Shaping a minibinder for the strands of CotE

A protein surface built from beta strands poses a mixed chemical problem. Its exposed hydrophobic side chains offer a partner something to bury, but they lie among polar side chains and backbone groups that need hydrogen bonds once water is displaced. The site considered here is such a surface on CotE, an outer spore coat protein from Bacillaceae. All structures and binding effects that follow are computed, and none is measured.

The target sequence is: MPSENDARYREIVTKAVCGKGKKNCKDIHVIKPPQKPSSILGCWIINHEYEADRKGDSVEVIGSYDVNVWYSYDDNTKTDVITDNVSYTEVVPLKMKQKELIGDEVDVIARAIKQPNTLEASIGEKGKEVEVEVEKEFSAEIVGETKVCIQIHPDAEDDDYKNVKWEEQVSEEELKKIDTDFLEDKNQ

The starting binder, 65 residues long, is: NPKFKFFYPEDLDPGFDSDAIEEAEELLEQLEELYEDGDDSEDSNEEIFSLIREISEIFFEALSN

The two are predicted to dock like this:
């Protein structure tokens, strides 16, 4: 059986996930209703929007959402809802999986895997403000072009993946066999 | 960890109408389901606010009696 030194390898250029990370984010927002609250009846978040961009080995997520607080006032005889728009910047660190990107272009993908949601809402110590703790969680990736080294099956002059798509200086016999698509299923 | 609650009956003045409490509690359950199943669309969010207004009207009438 040939040793590993007899294996054939080929470099290909492909788009791949080059960095990936997650971040759970918690923050406390202070909201002051126009009336002194007696009780908090509900708290929920709507209209979450966000955009993401790469910053070095991280993804910066900038977004906003509306925090709604349903409360009673006047000794629990009246109710109202106060809405506060919250803007934020979150930084999601990436673990870099691939060594080098080819070129400058990357695709940035960020996804709220937990939408902003209220963990707690309470009336502050002075009785005039509502403190809302919000949790959200992002998953972030960057995708870019990179070179990967693949192993060509040792007994195939493997044309099928090809065509495609991979070429390099090889023996003439290997060149004649590398005709198929550029393989996604070369033997892997 | 419910996002909505109607405050406890013991936090209300004596004589709070029990029929109004029961009606509001049914609507509060609907509100929680609406929010949990919601998709943050304008229509879904408007339905939440509409239901909150309905619950608030029931609550206000009960407190006014």
């Amino acid at each position: 059986m040939p040793s590993e030194n007899d294996a054939r390898y080929r470099e290909i250029v492909t788009k791949a996930v080059c960095g990936k990370g997650k971040k759970n984010c918690k923050d406390i927002h202070v909201i002051k209703p126009p009336q002194k609250p007696s009780s908090i009846l509900g708290c929920w978040i709507i209209n979450h929007e966000y955009e993401a961009d790469r910053k070095g080995d991280s993804v910066e997520v900038i977004g906003s959402y509306d925090v709604n607080v349903w409360y009673s006032y006047d000794d629990n005889t009246k109710t109202d809802v106060i809405t506060d728009n919250v803007s934020y910047t979150e930084v999601v660190p990436l673990k870099m999986k691939q060594k080098e990107l080819i070129g400058d272009e990357v695709d940035v993908i960020a996804r709220a895997i937990k939408q902003p949601n209220t963990l707690e809402a309470s009336i502050g110590e002075k009785g005039k403000e509502v403190e809302v703790e919000v949790e959200k969680e992002f998953s972030a990736e960057i995708v870019g072009e990179t070179k990967v080294c693949i192993q060509i099956h040792p007994d195939a002059e493997d044309d099928d993946y090809k065509n495609v798509k991979w070429e390099e200086q090889v023996s003439e016999e290997e060149l004649k066999k590398i005709d198929t698509d550029f393989l996604e299923d070369k033997n892997q | 960890n419910p996002k909505f609650k109607f405050f406890y009956p013991e936090d209300l003045d004596p004589g709070f109408d029990s029929d109004a409490i029961e009606e509001a509690e049914e609507l509060l359950e609907q509100l929680e389901e609406l929010y949990e199943d919601g998709d943050d669309s304008e229509d879904s969010n408007e339905e939440i606010f509409s239901l909150i207004r309905e619950i608030s009207e029931i609550f206000f009438e009960a407190l006014s009696n």

The binder has an N-terminal loop followed by two helices. Each mutant is built on the best design so far, called the reference, and compared with it. The starting binder is the first reference.

The first mutant, K5D, reverses the charge of a loop lysine that only grazes CotE Leu41. By the model, it is less likely to bind. Asp5 lies against CotE Thr118, but this contact does not explain the setback.

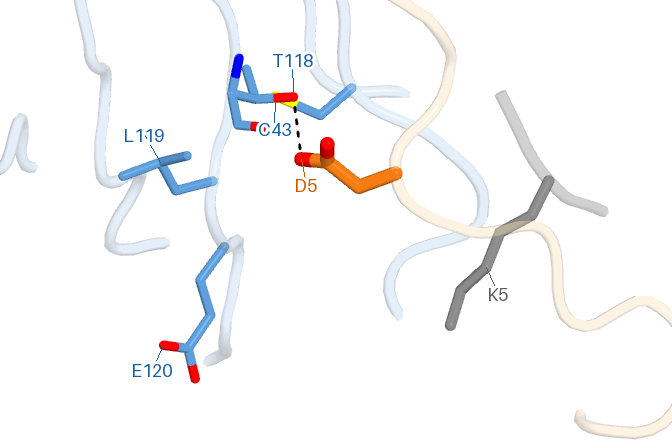
K5D near CotE Cys43, Thr118, Leu119 and Glu120, with the old side chain in gray, the new one in orange and target residues in blue. Here and below, any dashes link polar atoms that lie close in one sampled model; the discussion ignores those that don't recur across predictions.

F49L changes a phenylalanine in the second helix that rests on target residues Trp44, Ile46 and Asn68. The model rates this mutant far less likely to bind and cannot place it with confidence. Leucine is hydrophobic too, so the position probably depends on the size and flat shape of the ring.

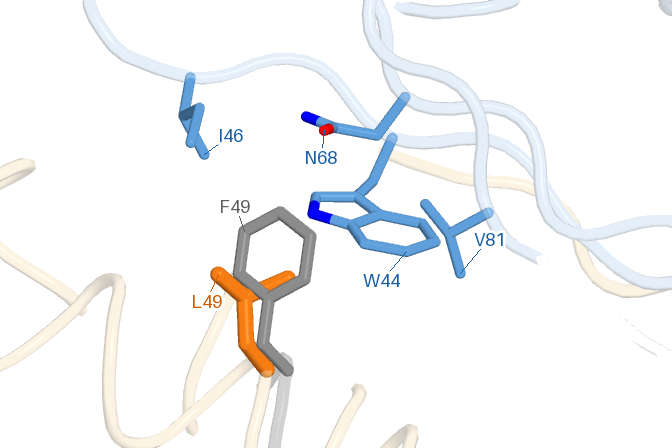
F49L beside CotE Trp44, Ile46, Asn68 and Val81.

N45D/F49Y alters the same ring along with the binder's Asn45, which lies one turn away against CotE Ile46. Predicted binding becomes much less likely, and no reliable pose emerges. A buried tyrosine hydroxyl or a carboxylate beside a hydrophobic side chain could each be costly.

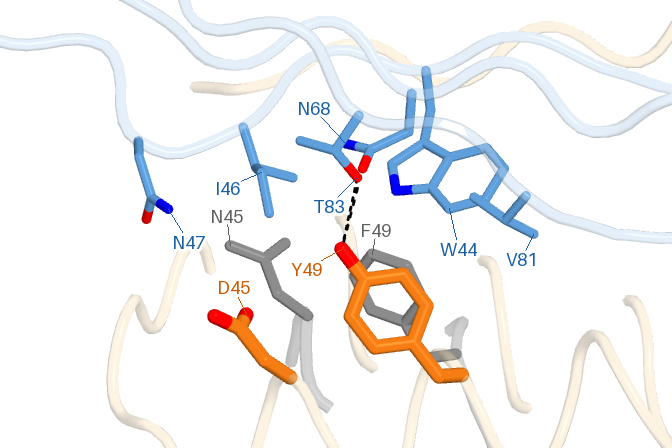
N45D/F49Y amid CotE Trp44, Ile46, Asn47, Asn68, Val81 and Thr83.

F4A/F49H replaces two rings that touch the target's Trp44, one from the loop and one from the helix. This mutant is also far less likely to bind, by the model, and its placement is uncertain. Histidine is smaller and more polar than phenylalanine. Together the three substitutions suggest that position 49 needs a full nonpolar ring, though only leucine is tested alone.

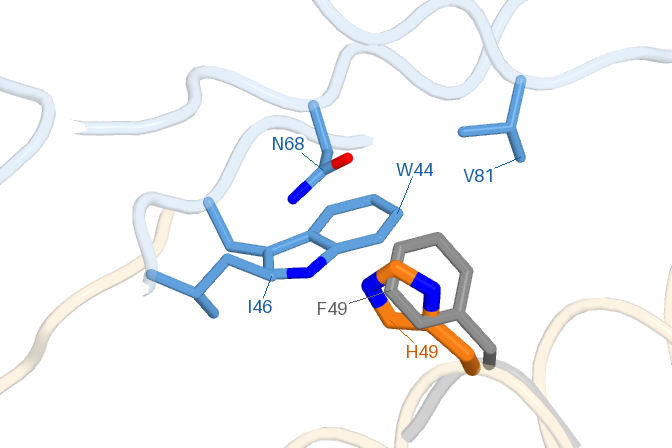
F49H with CotE Trp44, Ile46, Asn68 and Val81.

In L31K/I48K, lysines replace the binder's Leu31, which has no lasting target contact, and Ile48, which leans on CotE Trp44. The computed likelihood of binding drops sharply, leaving no trustworthy pose. Charge at position 48 may spoil the covering of the tryptophan, while charge at 31 may disturb the packing of the binder's own helices.

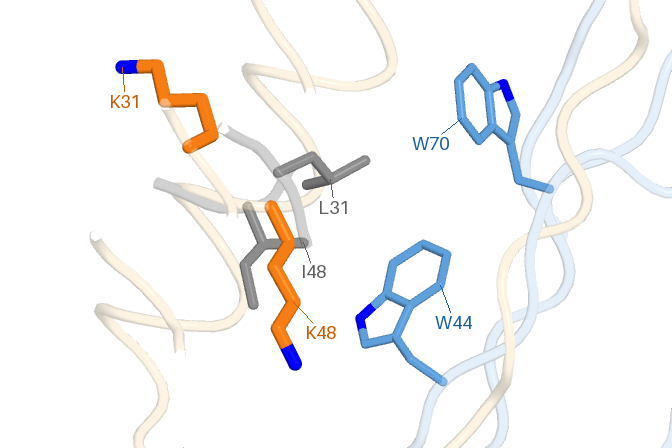
L31K/I48K laid onto the earlier design's pose, near CotE Trp44 and Trp70.

Y35N edits a tyrosine in the first helix that packs against the target's Trp44 and hydrogen-bonds to the backbone of its Ile45. The model finds the mutant much less likely to bind and settles on no pose. Asparagine can form hydrogen bonds, but it presumably lacks both the reach and the ring surface to do the tyrosine's two jobs.

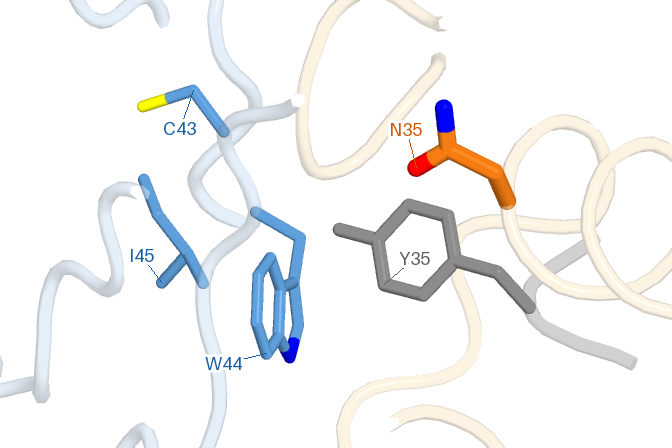
Y35N laid onto the earlier design's pose, beside CotE Cys43, Trp44 and Ile45.

L31V/N45R shortens the binder's Leu31, which makes no steady contact with CotE, and puts arginine in place of the asparagine lying on CotE Ile46. Binding is far less likely in the model, again without a dependable pose. Arginine may be too bulky here, or valine, a poorer helix former, may weaken the fold.

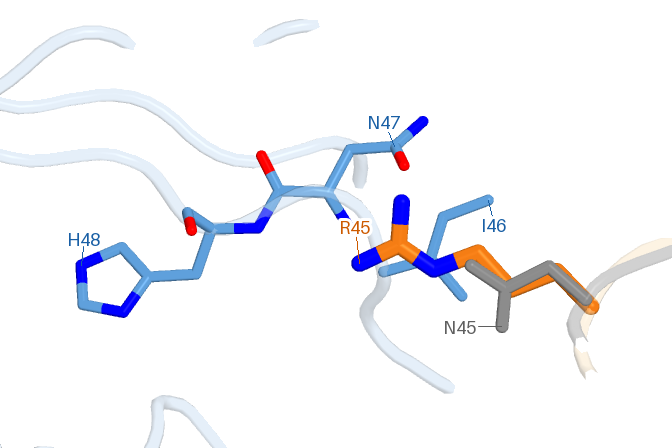
N45R laid onto the earlier design's pose, near CotE Ile46, Asn47 and His48.

D40H lies in the loop between the helices, where the aspartate touches target Ile46 and hydrogen-bonds to the backbone of target Asn47 and His48. By the model, this mutant is far more likely to bind, and it becomes the reference. His40 itself only brushes CotE Ile45, but the distant N-terminal loop rearranges. The binder's Lys3 and Lys5 gain backbone hydrogen bonds to CotE Asn117, its Phe4 moves from CotE Trp44 to Gln115, and its Phe7 leaves CotE Leu41. Removing a charge from beside a hydrophobic residue may help, as may the new loop contacts, though the local contacts alone do not account for the gain.

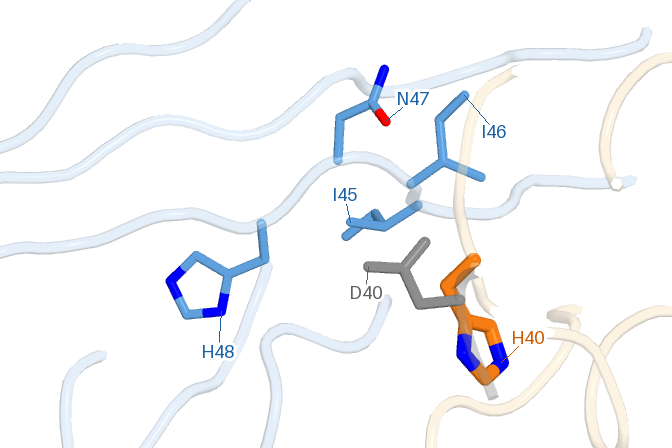
D40H alongside CotE Ile45, Ile46, Asn47 and His48.

F4E/D13R, which carries His40 like every mutant from here on, changes two loop residues. Phe4 now lies on the target's Gln115 and Pro116, while Asp13 touches its Ser39 and hydrogen-bonds to its Asn76. The predicted chance of binding falls steeply. Neither new side chain keeps a steady contact, and the loop loses both backbone bonds to CotE Asn117 and the packing of Phe6 on CotE Gly42. The pair appears to loosen the loop's hold.

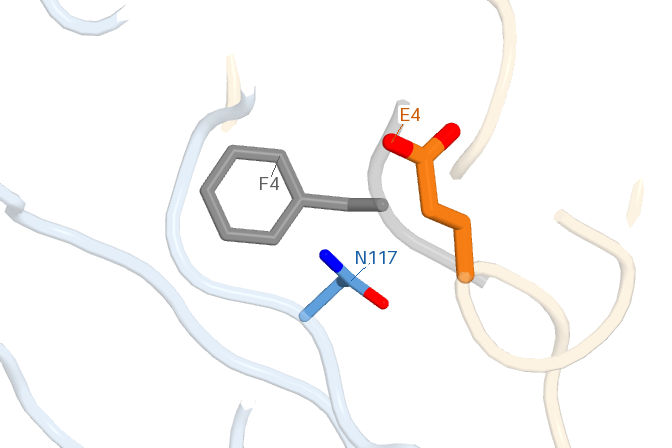
F4E near CotE Asn117, with the old binder laid onto the new pose.

P2S/F59Y replaces a proline resting on CotE Ile113 and Gln115 and a second-helix phenylalanine resting on CotE Trp70. The model judges it less likely to bind. Both new residues lose touch with the target and the pose shifts. The loop trades its bonds to CotE Asn117 for backbone pairing with CotE Cys43 and Leu41, and the binder's Phe4 returns to CotE Trp44. These new bonds apparently do not repay what is lost.

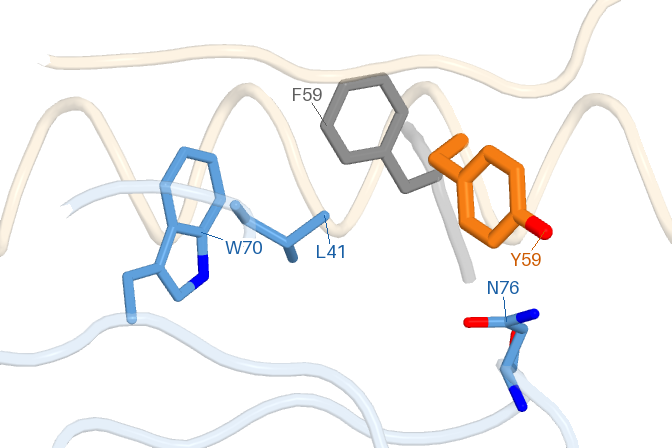
F59Y with CotE Leu41, Trp70 and Asn76.

F4M/Y35W exchanges the ring on target Gln115 and Pro116, and enlarges the tyrosine that covers target Trp44 and Ile45 and bonds to the latter's backbone. Binding is predicted to be much less likely, with no convincing pose. Tryptophan, like asparagine before it, lacks the tyrosine hydroxyl, which could explain both results, although Met4 may contribute here.

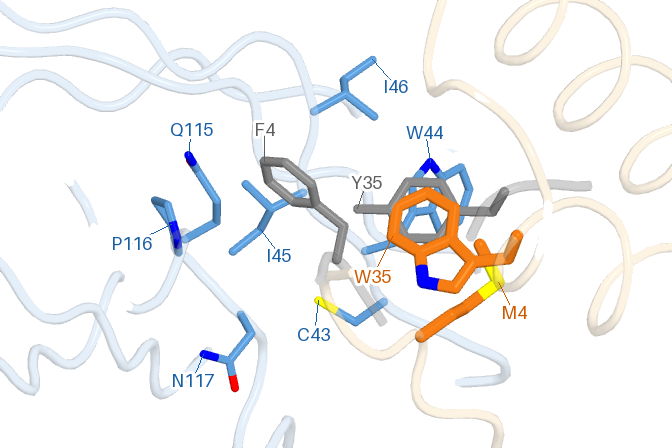
F4M/Y35W among CotE Cys43, Trp44, Ile45, Ile46, Gln115, Pro116 and Asn117.

E42S/S56Q edits the second helix, where Glu42 has no regular target contact and Ser56 hydrogen-bonds to both Trp70 and Thr79 of CotE. The mutant is far less likely to bind, according to the model. Ser42 gains bonds to CotE Asn47, but Gln56 keeps only the Thr79 contact, the pose shifts, and the loop releases CotE Gln115 and Asn117. Glutamine may be too long to bridge the two residues that serine links.

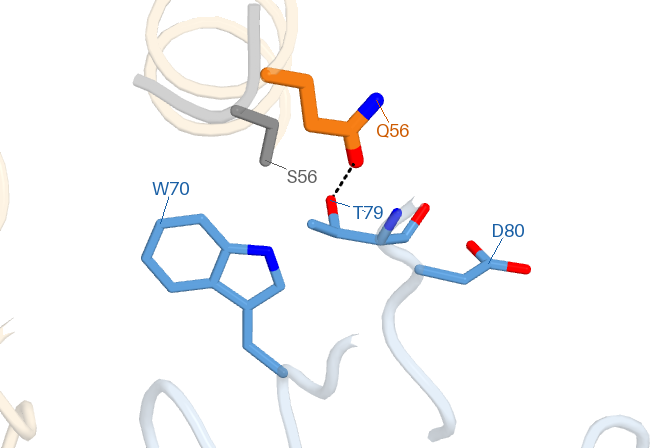
S56Q next to CotE Trp70, Thr79 and Asp80.

P9F/N45H puts aromatic rings in place of a proline on the target's Ile40 and Leu41 and the asparagine on its Ile46. The modelled likelihood of binding declines greatly. His45 packs on CotE Trp44, Ile46 and Asn68 and hydrogen-bonds to the last, yet Phe9 finds no stable contact, and the shifted pose loses the loop's hold on CotE Gln115 and Asn117. The proline may have been shaping the loop, so histidine cannot be judged separately.

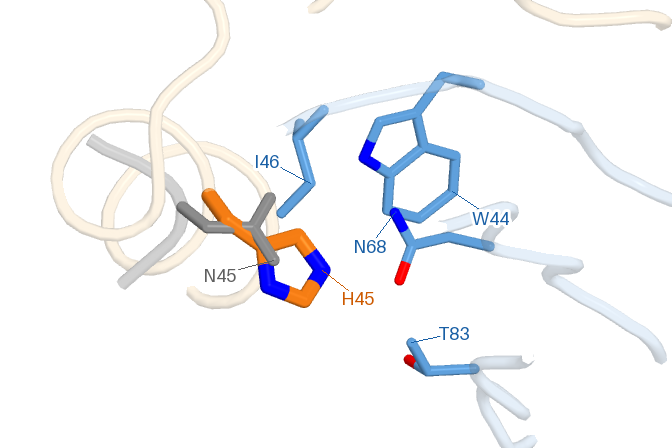
N45H facing CotE Trp44, Ile46, Asn68 and Thr83.

K3E/N45Q reverses the charge of a lysine with a backbone bond to CotE Asn117 and lengthens the asparagine on CotE Ile46 by one methylene. The model finds this mutant more likely to bind, so both edits enter the reference. Glu3 keeps the backbone bond and adds packing on target Gln115. Gln45 lies on target Trp44 and Ile46 and hydrogen-bonds to Trp44 and Asn68. The binder's Phe60 also gains contact with CotE Asn76 and Thr79, while its Phe59 loses its packing on CotE Trp70. A longer, flexible, neutral amide plausibly suits this mixed patch, but the credit belongs to the pair.

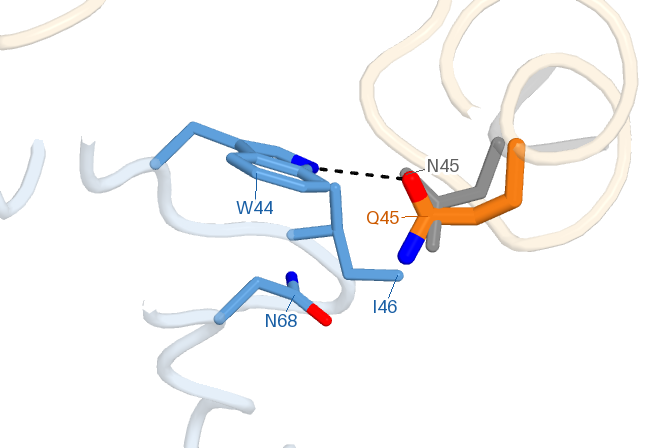
N45Q with CotE Trp44, Ile46 and Asn68.

S41D/F59M changes two marginal contacts, a serine skimming the target's Ile46 and Asn47 and a ring now only grazing its Trp70. By the model, binding is less likely. Asp41 stays as peripheral as the serine and Met59 makes no steady contact. The loop leaves CotE Gln115 and loses the bond from Lys5 to CotE Asn117, moving toward CotE Cys43, Trp44 and Thr118. The contacts at the edited positions offer no clear cause.

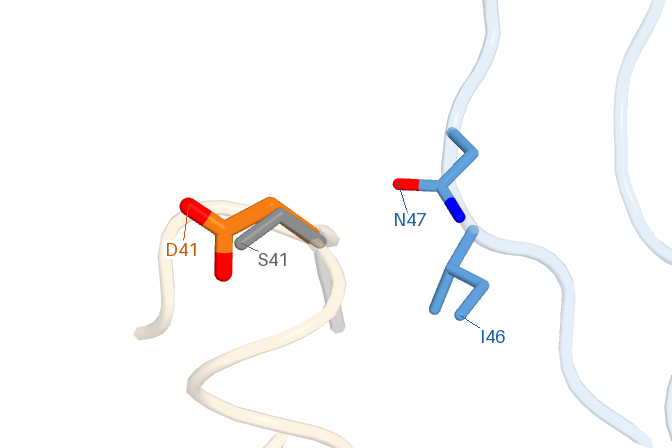
S41D near CotE Ile46 and Asn47.

S41D/E42N combines the same edit to that lightly touching serine with one to Glu42, which now hydrogen-bonds to CotE Asn47 and sits near the like-charged CotE Asp66. This mutant is predicted to be less likely to bind. Asn42 keeps the hydrogen bond and removes the apparent repulsion, but the binder's Glu3 and Phe4 again leave CotE Gln115, and its Lys5 leaves CotE Asn117. Asp41 is common to both mutants and is therefore a suspect, though it is never tested alone.

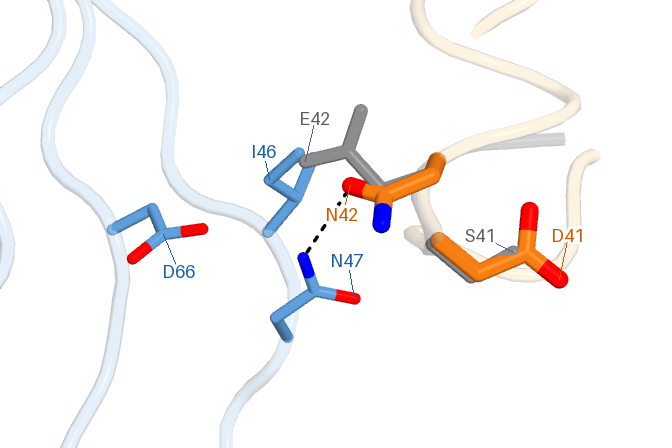
S41D/E42N beside CotE Ile46, Asn47 and Asp66.

The best design overall is K3E/D40H/N45Q. By the model it is far more likely to bind than the starting binder, and its interface is predicted with confidence.

Its sequence is: NPEFKFFYPEDLDPGFDSDAIEEAEELLEQLEELYEDGDHSEDSQEEIFSLIREISEIFFEALSN

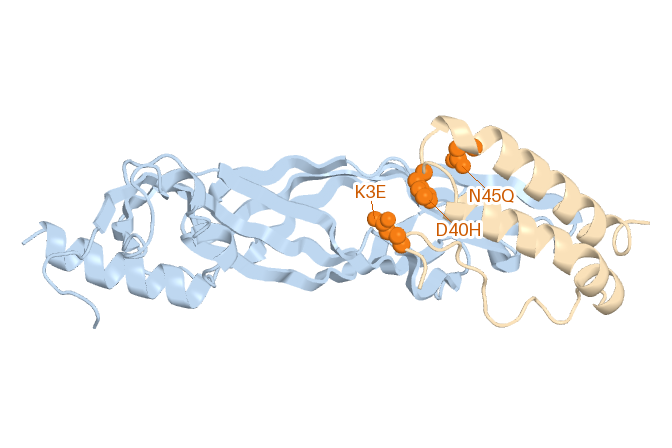
The whole final complex, with CotE in pale blue, the binder in pale orange and the side chains that differ from the start as orange spheres.

The predictions favor a binder that covers the target's Trp44 and Trp70 with nonpolar side chains, here Phe49, Ile48, Ile52, Ile55 and Leu28. Around that core they favor polar groups with the right reach: Tyr35 bonding to the backbone of CotE Ile45, a small Ser56 linking CotE Trp70 and Thr79, and Gln45 joining CotE Trp44 and Asn68. At binder position 40, histidine is strongly preferred to aspartate, and in the final model its backbone pairs with that of CotE Asn47.

The favored N-terminal loop lies along CotE Gln115 and Asn117, with the binder's Phe7 pairing with the backbone of CotE Cys43 and its Pro9 resting on CotE Ile40 and Leu41. The predictions argue against replacing Phe49 or Tyr35 and, less certainly because the edits come in pairs, against charge at binder positions 45 and 48, aspartate at 41 and a long side chain at 56. They also caution against judging an edit by a new hydrogen bond alone, since several mutants gain one while losing the loop's hold on the target.